Designing an antibody Fv against a YcgL domain-containing protein

The target is the YcgL domain-containing protein NCTC12872_00483, from Gammaproteobacteria: MICAIYRSSKKEGMYLYIEKKEDFSSLPEELLNSFGKPQFAMLFNLKGEKQLRIASNDEVLNTIKQQGFYLQVPPLPENLLNSLK

The starting design, with its heavy (H:) and light (L:) chains each numbered sequentially, is: VH: DVQLQESGPSLVKPSQTLSLTCSVTGDPDPKEVWSWIRKFPGNRLEYMGYVTYDGSTKYNPSLKSRISITRDTSKNQYYLDLNSVTTEDTATYYCANYDGNYWGQGTLVTVSA VL: DIVLTQSPATLSVTPGNSVSLSCRASQSVDLFIHWYQQKSHESPRLLIKYLAQRASGIPSRFRGRGRGTRFRLSINSVETEDFGMYFCQQTNKFPITFGGGTKLEIK

Computed backbone of the complex, before any changes:
């Protein structure tokens, strides 16, 4: 599966993964409102060689299959600073 | 298969320190954040605090002067110390990861003279 | 501290019917609202994280909805395995807090 990854306009470090680019129909409206205007970041092959940094490709793939989206929430502030080093 | 198990005394006298251990098996994420939560009689849950992989802690202000959470990374063990306990500290104590995916089975600690 | 108020305290339902459990926050928790199930003599089980994302292995009959300070957990076609306690939790502001719970019981 190739997914589309979007950056949150409201919440730095929060990302949204969906199967079809620009198709947000699987998200509850209130969740999308809290996420903010999605800003397209990239396409990503969940079955490819490259691995996501924060979550397993399989976890993301299975969640998208189950509910139509995956929401990546940033780690705790102290952990985020260490991760950026 | 990450698994958590609380251990420690089931009976503690007032004014003593309640000390519990959370043992983690099954190859946990080395950057995991570990929490202690307790459930009082009457089904009230209280989040006590957490410890991060680098040893940073954050404690519920209601417990700030009495609580300590520490870790031994080489043993995958996480410790709760609660000082100067009273009968109001009688509860079932759980360890869990911060995200709430993994919980221990819980251990009932009774504070009684 | 952010207070989470759950209602009703007890909800009696016949298996096969649908229910909706309420959680109200004393101030906005944004999308940082989560739901747990706890059956007798078991540990809490994460059902819904971040408003509407089902945890791994959670059946689609469980759905989280809400906005601002008002949140609901829906269970469509309740099964006998669903009876127990349900807690909402917020992680928007420390200390992390839980609601007082709703007991879902057989009618």

Every structure and binding outcome here comes from a model's predictions, and none is an experimental measurement.

What does H:N101→R, in CDR-H3, do to the starting design? Computed binding goes up. The asparagine has no lasting contact with the target, whereas arginine forms a salt bridge with E59 (residues without a prefix are the target's). The longer, positively charged side chain probably helps by reaching an acid that asparagine cannot. This candidate becomes the template, the best design so far and the base for further substitutions.

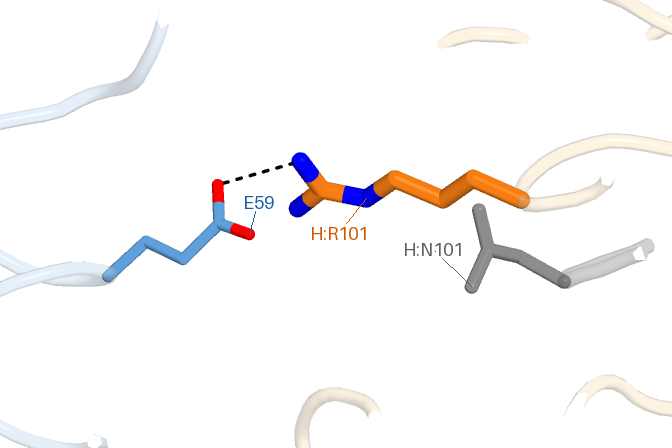
H:N101→R beside target E59, with the old side chain in gray, the new one in orange and the target in blue. Throughout, dashed lines are the polar contacts of just the one model drawn; the description keeps to bonds found in a majority of the models.

How does the template respond to H:D29→N in CDR-H1 with L:F32→W in CDR-L1? The candidate ranks about level, and neither substitution is kept. H:29 makes no steady contact in either form. Tryptophan retains the phenylalanine's contacts with K11, M14 and P77 and extends to V73 and N79. There seems to be room for a larger ring, though the extra surface brings no evident benefit in this pairing.

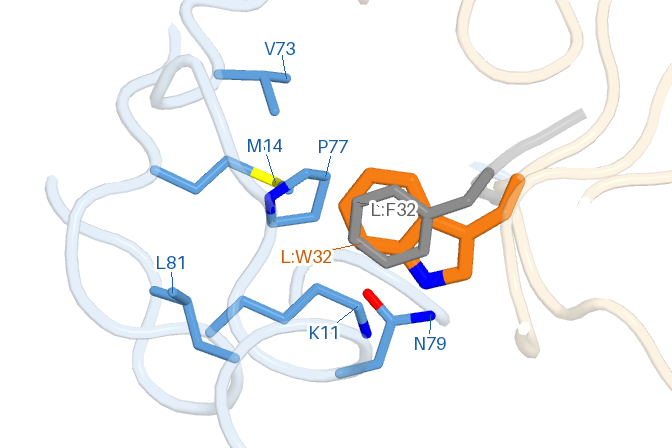
L:F32→W with target K11, M14, V73, P77 and N79.

What about L:L31→F in CDR-L1 together with L:L51→E in CDR-L2? Computed binding drops sharply, and the template stands. L:L31 normally lies against K11, M14 and S34, and L:L51 against the target's E30 and L31. The model cannot place this candidate with confidence, so its contacts are unknown. Glutamate near E30 could be repelled and phenylalanine could crowd its site, but both are conjectures.

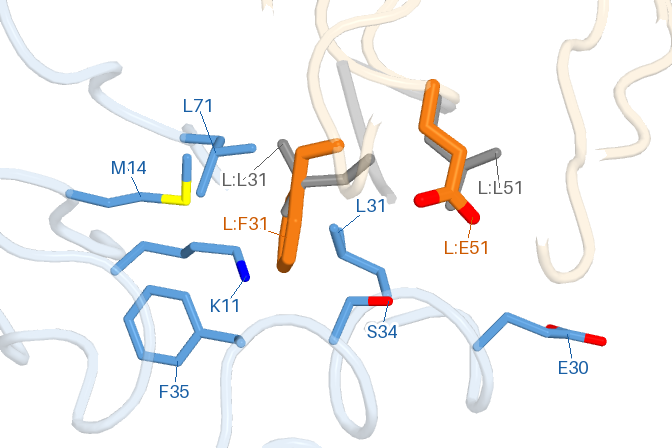
L:L31→F and L:L51→E near target K11, M14, E30, L31 and S34.

Does L:K93→H, in CDR-L3, make a difference? Computed binding is essentially unchanged, so lysine stays. Neither side chain holds a contact with the target. Elsewhere, H:K31 is no longer close to the like-charged R53, and L:F32 slips away from K11 and M14. Those changes may offset each other.

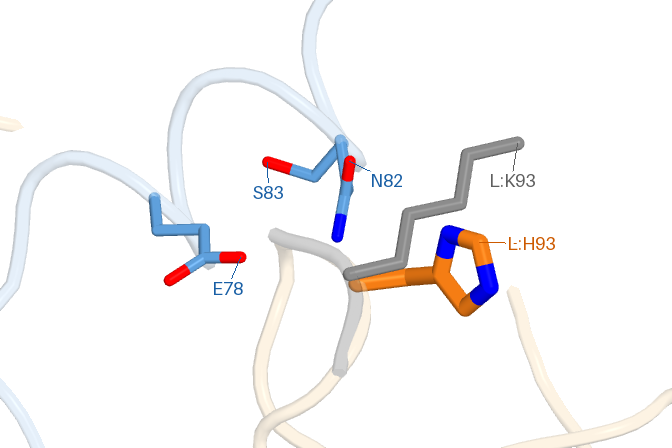
L:K93→H with target E78, N82 and S83.

What happens with H:Y98→L in CDR-H3 and L:F32→A? The candidate is expected to be a weaker binder and is set aside. H:Y98 rests against P75 and L76 and hydrogen-bonds to E78, while leucine touches L80 instead. Alanine loses the ring's contacts with K11, M14 and P77. The binder shifts, and the framework residues L:R65 and L:G66 let go of E30. Losing either aromatic ring could be responsible.

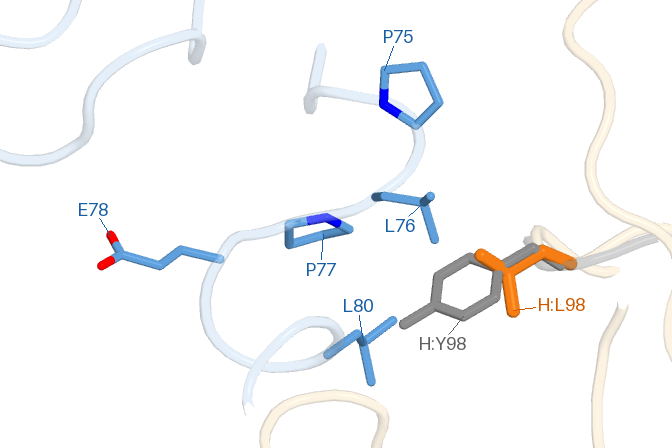
H:Y98→L with target P75, L76, E78 and L80.

And if those positions take H:Y98→E and L:F32→P? This candidate ranks lower than the template, which is retained. Glutamate still touches L76 but loses P75 and the bond to E78, and proline finds no stable partner. Again the binder moves. An acid may be ill suited to this largely nonpolar stretch, though the missing ring at L:32 is a common thread with the previous candidate.

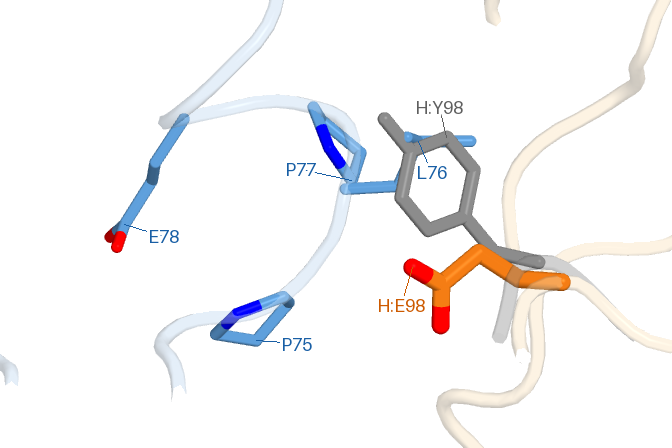
H:Y98→E with target P75, L76, P77 and E78.

How do the CDR-L1 neighbors L:D30→S and L:L31→F fare? By the model, the candidate is much less likely to bind, and it is discarded. Serine preserves the aspartate's hydrogen bond to S34 but cannot replace its salt bridge with K11. Phenylalanine also leaves K11, reaching the target's L31 and L71 while staying with M14 and S34. In the shifted complex, L:F32 loses K11 and M14 too. The loop's hold on K11 looks important, although the blame cannot be divided between the substitutions.

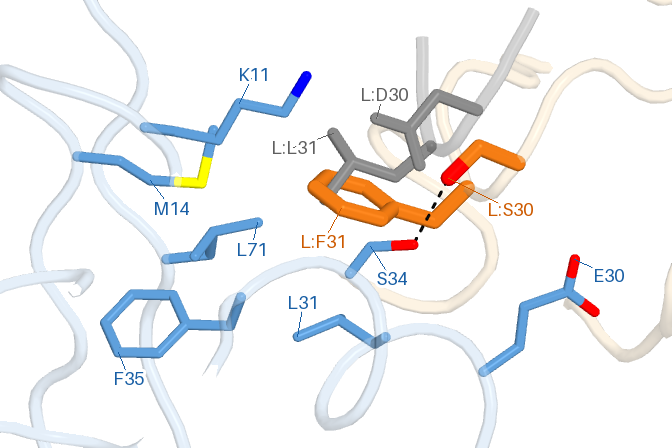
L:D30→S and L:L31→F with target K11, M14, L31, S34 and L71.

What comes of H:Y98→Q paired with L:A52→V in CDR-L2? Computed binding holds about steady, and the template is unchanged. Glutamine gives up E78 but hydrogen-bonds to the backbone of P75 and L76. Valine settles against the target's P28, L31 and F69, which alanine only grazes. Meanwhile L:L31 loses K11, and L:Q53 loses its hydrogen bond to Q67. Gains and losses may cancel, but H:98 apparently need not be aromatic.

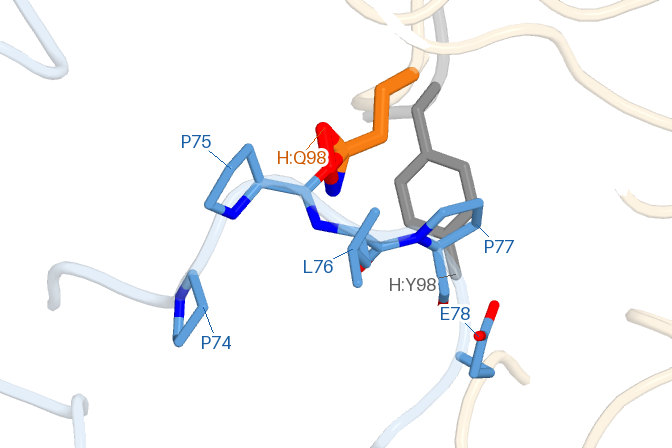
H:Y98→Q with target P75, L76, P77 and E78.

Where does H:Y98→N with L:F32→Y lead? This candidate is expected to be a stronger binder, and it becomes the template. Asparagine trades the old tyrosine's contacts for a hydrogen bond to the P75 backbone. At L:32, tyrosine keeps K11, M14 and P77 and adds a hydrogen bond to N79, which phenylalanine's side chain cannot make.

The binder repositions, forming hydrogen bonds from H:K58 to the L80 backbone and from the CDR-L3 backbone to N79 and S83, while the L:R65 salt bridge with E30 disappears. A closer hold on the target's C-terminal helix may explain the gain, which belongs to the pair jointly.

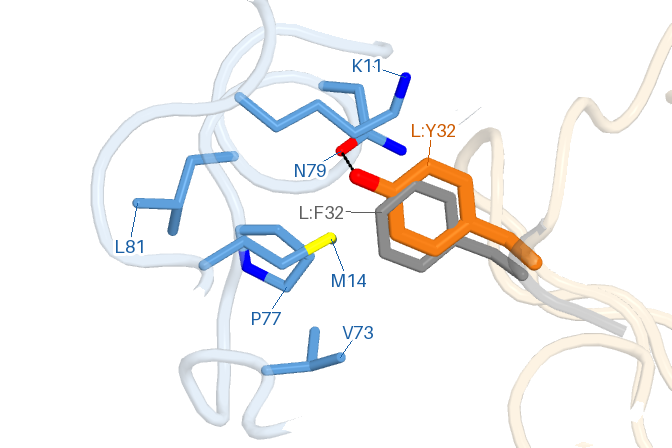
L:F32→Y with target K11, M14, P77 and N79.

What is the effect of H:Y50→E, in CDR-H2? It is expected to hurt, so it is not carried forward. Tyrosine lies against L76, whereas glutamate makes no sustained contact. The complex shifts, H:K58 loses its bond to L80, and L:Y32 parts from M14 and P77. A charged group is probably a poor replacement for a ring beside an exposed leucine.

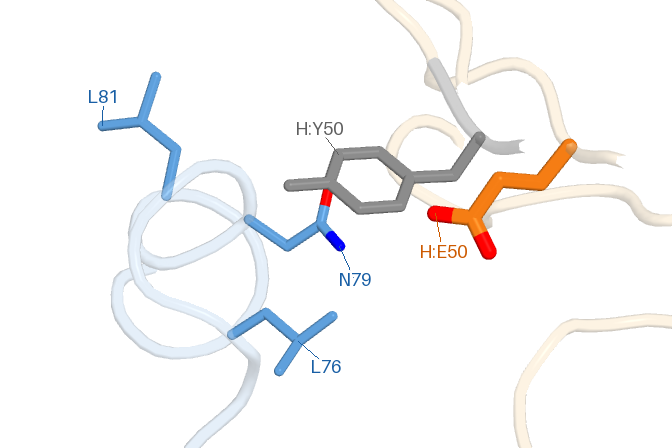
H:Y50→E with target L76, N79 and L81.

How does the design take L:L31→S along with L:Q53→S in CDR-L2? It ranks far lower, and both are dropped. Serine at L:31 hydrogen-bonds to S34 but abandons the leucine's packing against the target's K11, M14 and L31. Serine at L:53 touches F69 and L71, without the glutamine's hydrogen bonds to Q67 and the L71 backbone. Both replacements seem too short for the original jobs, though their separate costs are unknown.

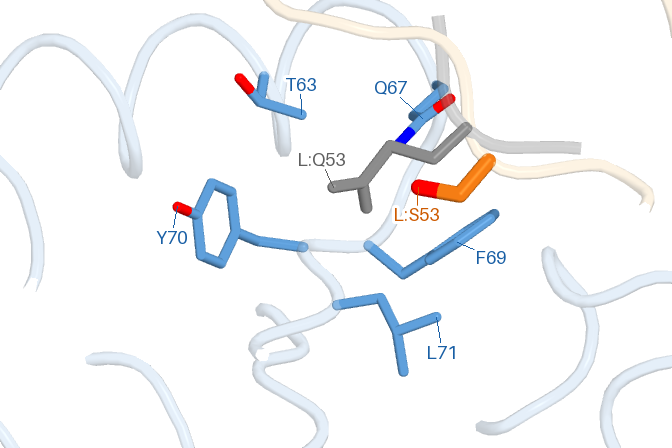
L:Q53→S with target Q67, F69, Y70 and L71.

What do H:Y50→F and H:K58→L, both in CDR-H2, bring? The model finds this candidate more likely to bind, making it the new template. Phenylalanine keeps L76 and adds L84. Leucine exchanges the lysine's hydrogen bonds to the backbone of L80 and S83 for packing against S83 and L84, and H:S56 now meets L84 as well. Together they plausibly form a nonpolar cover for that leucine, outweighing the contacts that L:Y32 loses with M14 and P77.

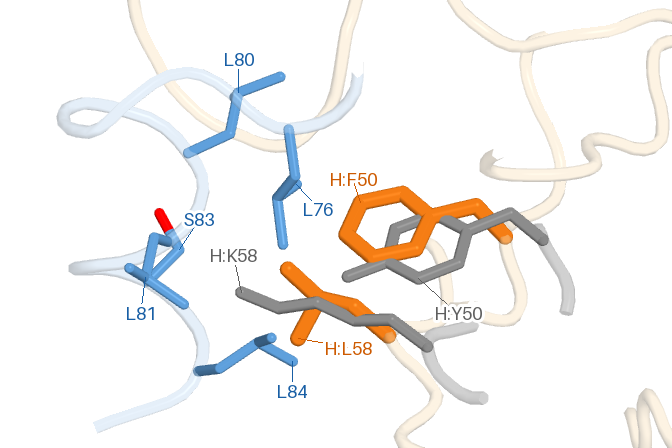
H:Y50→F and H:K58→L with target L76, L80, S83 and L84.

What follows from L:I96→F, in CDR-L3? Computed binding goes down, and isoleucine is retained. It only brushes L80, whereas phenylalanine makes firm contact, and H:F50 and H:L58 also reach L80. However, H:V33 loses P75, H:L58 loses S83, and L:Y32 loses its packing with N79. The larger side chain may gain its own contact at the expense of the surrounding fit.

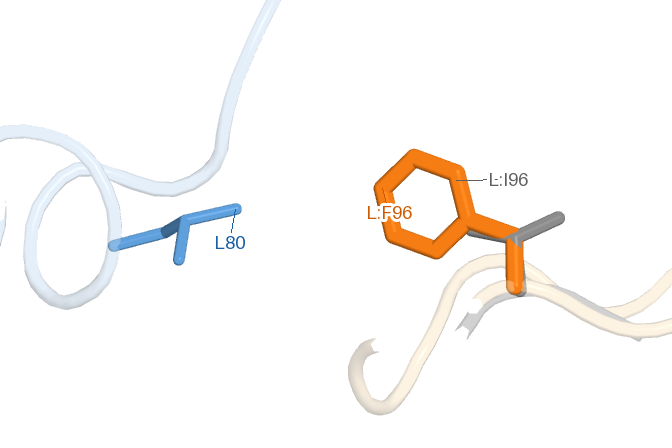
L:I96→F beside target L80.

Does L:L51→V matter? The candidate is expected to be a weaker binder, so leucine stays. Leucine reaches the target's E30 and L31, while valine holds on to neither. The backbone bond from L:R54 to Q67 also goes, and a new salt bridge between L:K49 and E59 does not make up the difference. Since both side chains are nonpolar, length and shape are the likely issue.

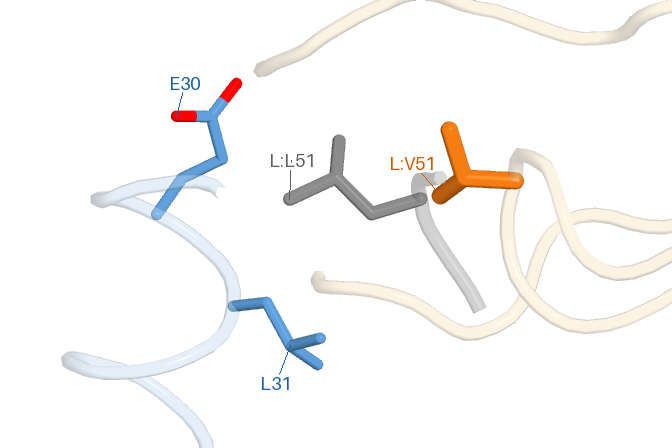
L:L51→V with target E30 and L31.

What results from H:V33→W in CDR-H1 combined with L:D30→L? Computed binding falls steeply, and the pair is rejected. Tryptophan keeps the valine's contacts with P75 and L76 and adds a hydrogen bond to the P75 backbone, though H:S56 loses L84. Leucine only skims K11, E30 and S34, forfeiting the aspartate's salt bridge and hydrogen bond. This second large drop on replacing L:D30 suggests that the acid matters, but the tryptophan's bulk could contribute.

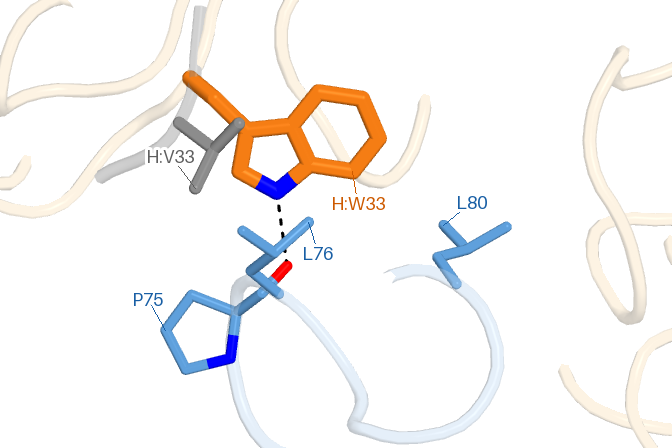
H:V33→W with target P75, L76 and L80.

How about H:D29→E on its own? The candidate ranks much the same as the template and is not adopted. Aspartate hardly reaches P75, while the longer glutamate lies against both I54 and P75. Those contacts appear to be worth little, perhaps because a charged side chain gains little from nonpolar neighbors.

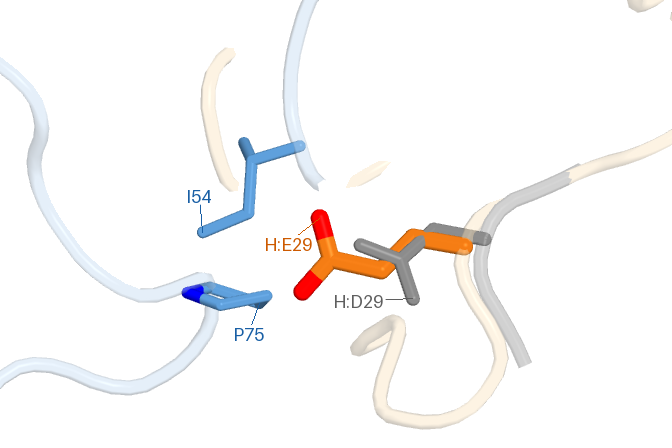
H:D29→E with target I54 and P75.

What happens when H:N98→F accompanies L:Y32→L? The pair is expected to hurt, and the template stands. Phenylalanine spreads over L76, P77 and L80 but loses the hydrogen bond to the P75 backbone. Leucine touches P77 in place of K11 and N79. L:L31 also loses K11, and the L:T91 backbone releases N79. The added nonpolar contact seems not to compensate, although either substitution could be the cause.

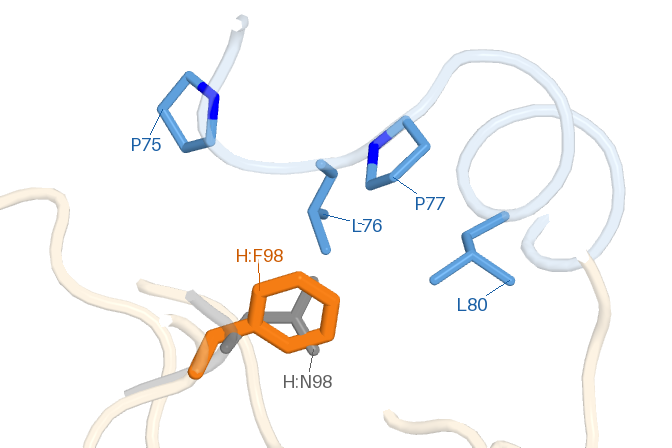
H:N98→F with target P75, L76, P77 and L80.

How does L:Y32→S fare alongside L:A52→V? By the model, this candidate is less likely to bind, and it is not kept. Serine loses K11 and N79 without finding another partner, while valine keeps P28 and adds F69. Nearby, L:L31 comes away from K11 and M14. Because L:A52→V also appears in an earlier candidate that ranks level, the missing ring is the likelier cause, though not a proven one.

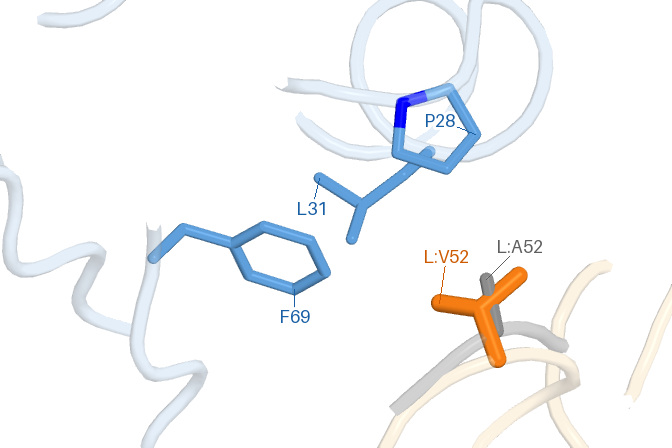
L:A52→V with target P28, L31 and F69.

The best design overall is the template carrying H:Y50→F, H:K58→L, H:Y98→N, H:N101→R and L:F32→Y. It ranks far higher than the starting design, and its interface is predicted with confidence.

Its sequence is: VH: DVQLQESGPSLVKPSQTLSLTCSVTGDPDPKEVWSWIRKFPGNRLEYMGFVTYDGSTLYNPSLKSRISITRDTSKNQYYLDLNSVTTEDTATYYCANNDGRYWGQGTLVTVSA VL: DIVLTQSPATLSVTPGNSVSLSCRASQSVDLYIHWYQQKSHESPRLLIKYLAQRASGIPSRFRGRGRGTRFRLSINSVETEDFGMYFCQQTNKFPITFGGGTKLEIK

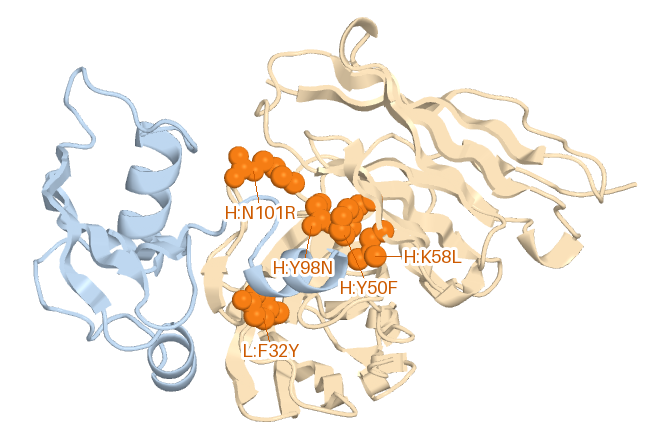
The final complex, with the target in pale blue, the binder in pale orange and the side chains that differ from the start as orange spheres.

For this target, the predictions favor a light chain that holds the surface around K11, M14 and S34. That means an acid at L:30 for K11, a leucine at L:31, and an aromatic ring at L:32, with tyrosine also reaching N79. Every candidate that replaces L:D30 or L:L31, or removes that ring, ranks lower, although each carries another substitution too. In CDR-L2, the favored residues are leucine at L:51 against the target's E30 and L31, and glutamine at L:53 to bond with Q67 and the L71 backbone.

On the heavy chain, the predictions favor nonpolar residues at H:33, H:50 and H:58 to cover P75, L76 and L84, an amide at H:98 for the P75 backbone, and arginine at H:101 for E59. They disfavor an acid at H:50, a shorter side chain at L:51 and a bulky ring at L:96. Added contacts alone are a poor guide, especially when they come at the cost of those with K11 or N79.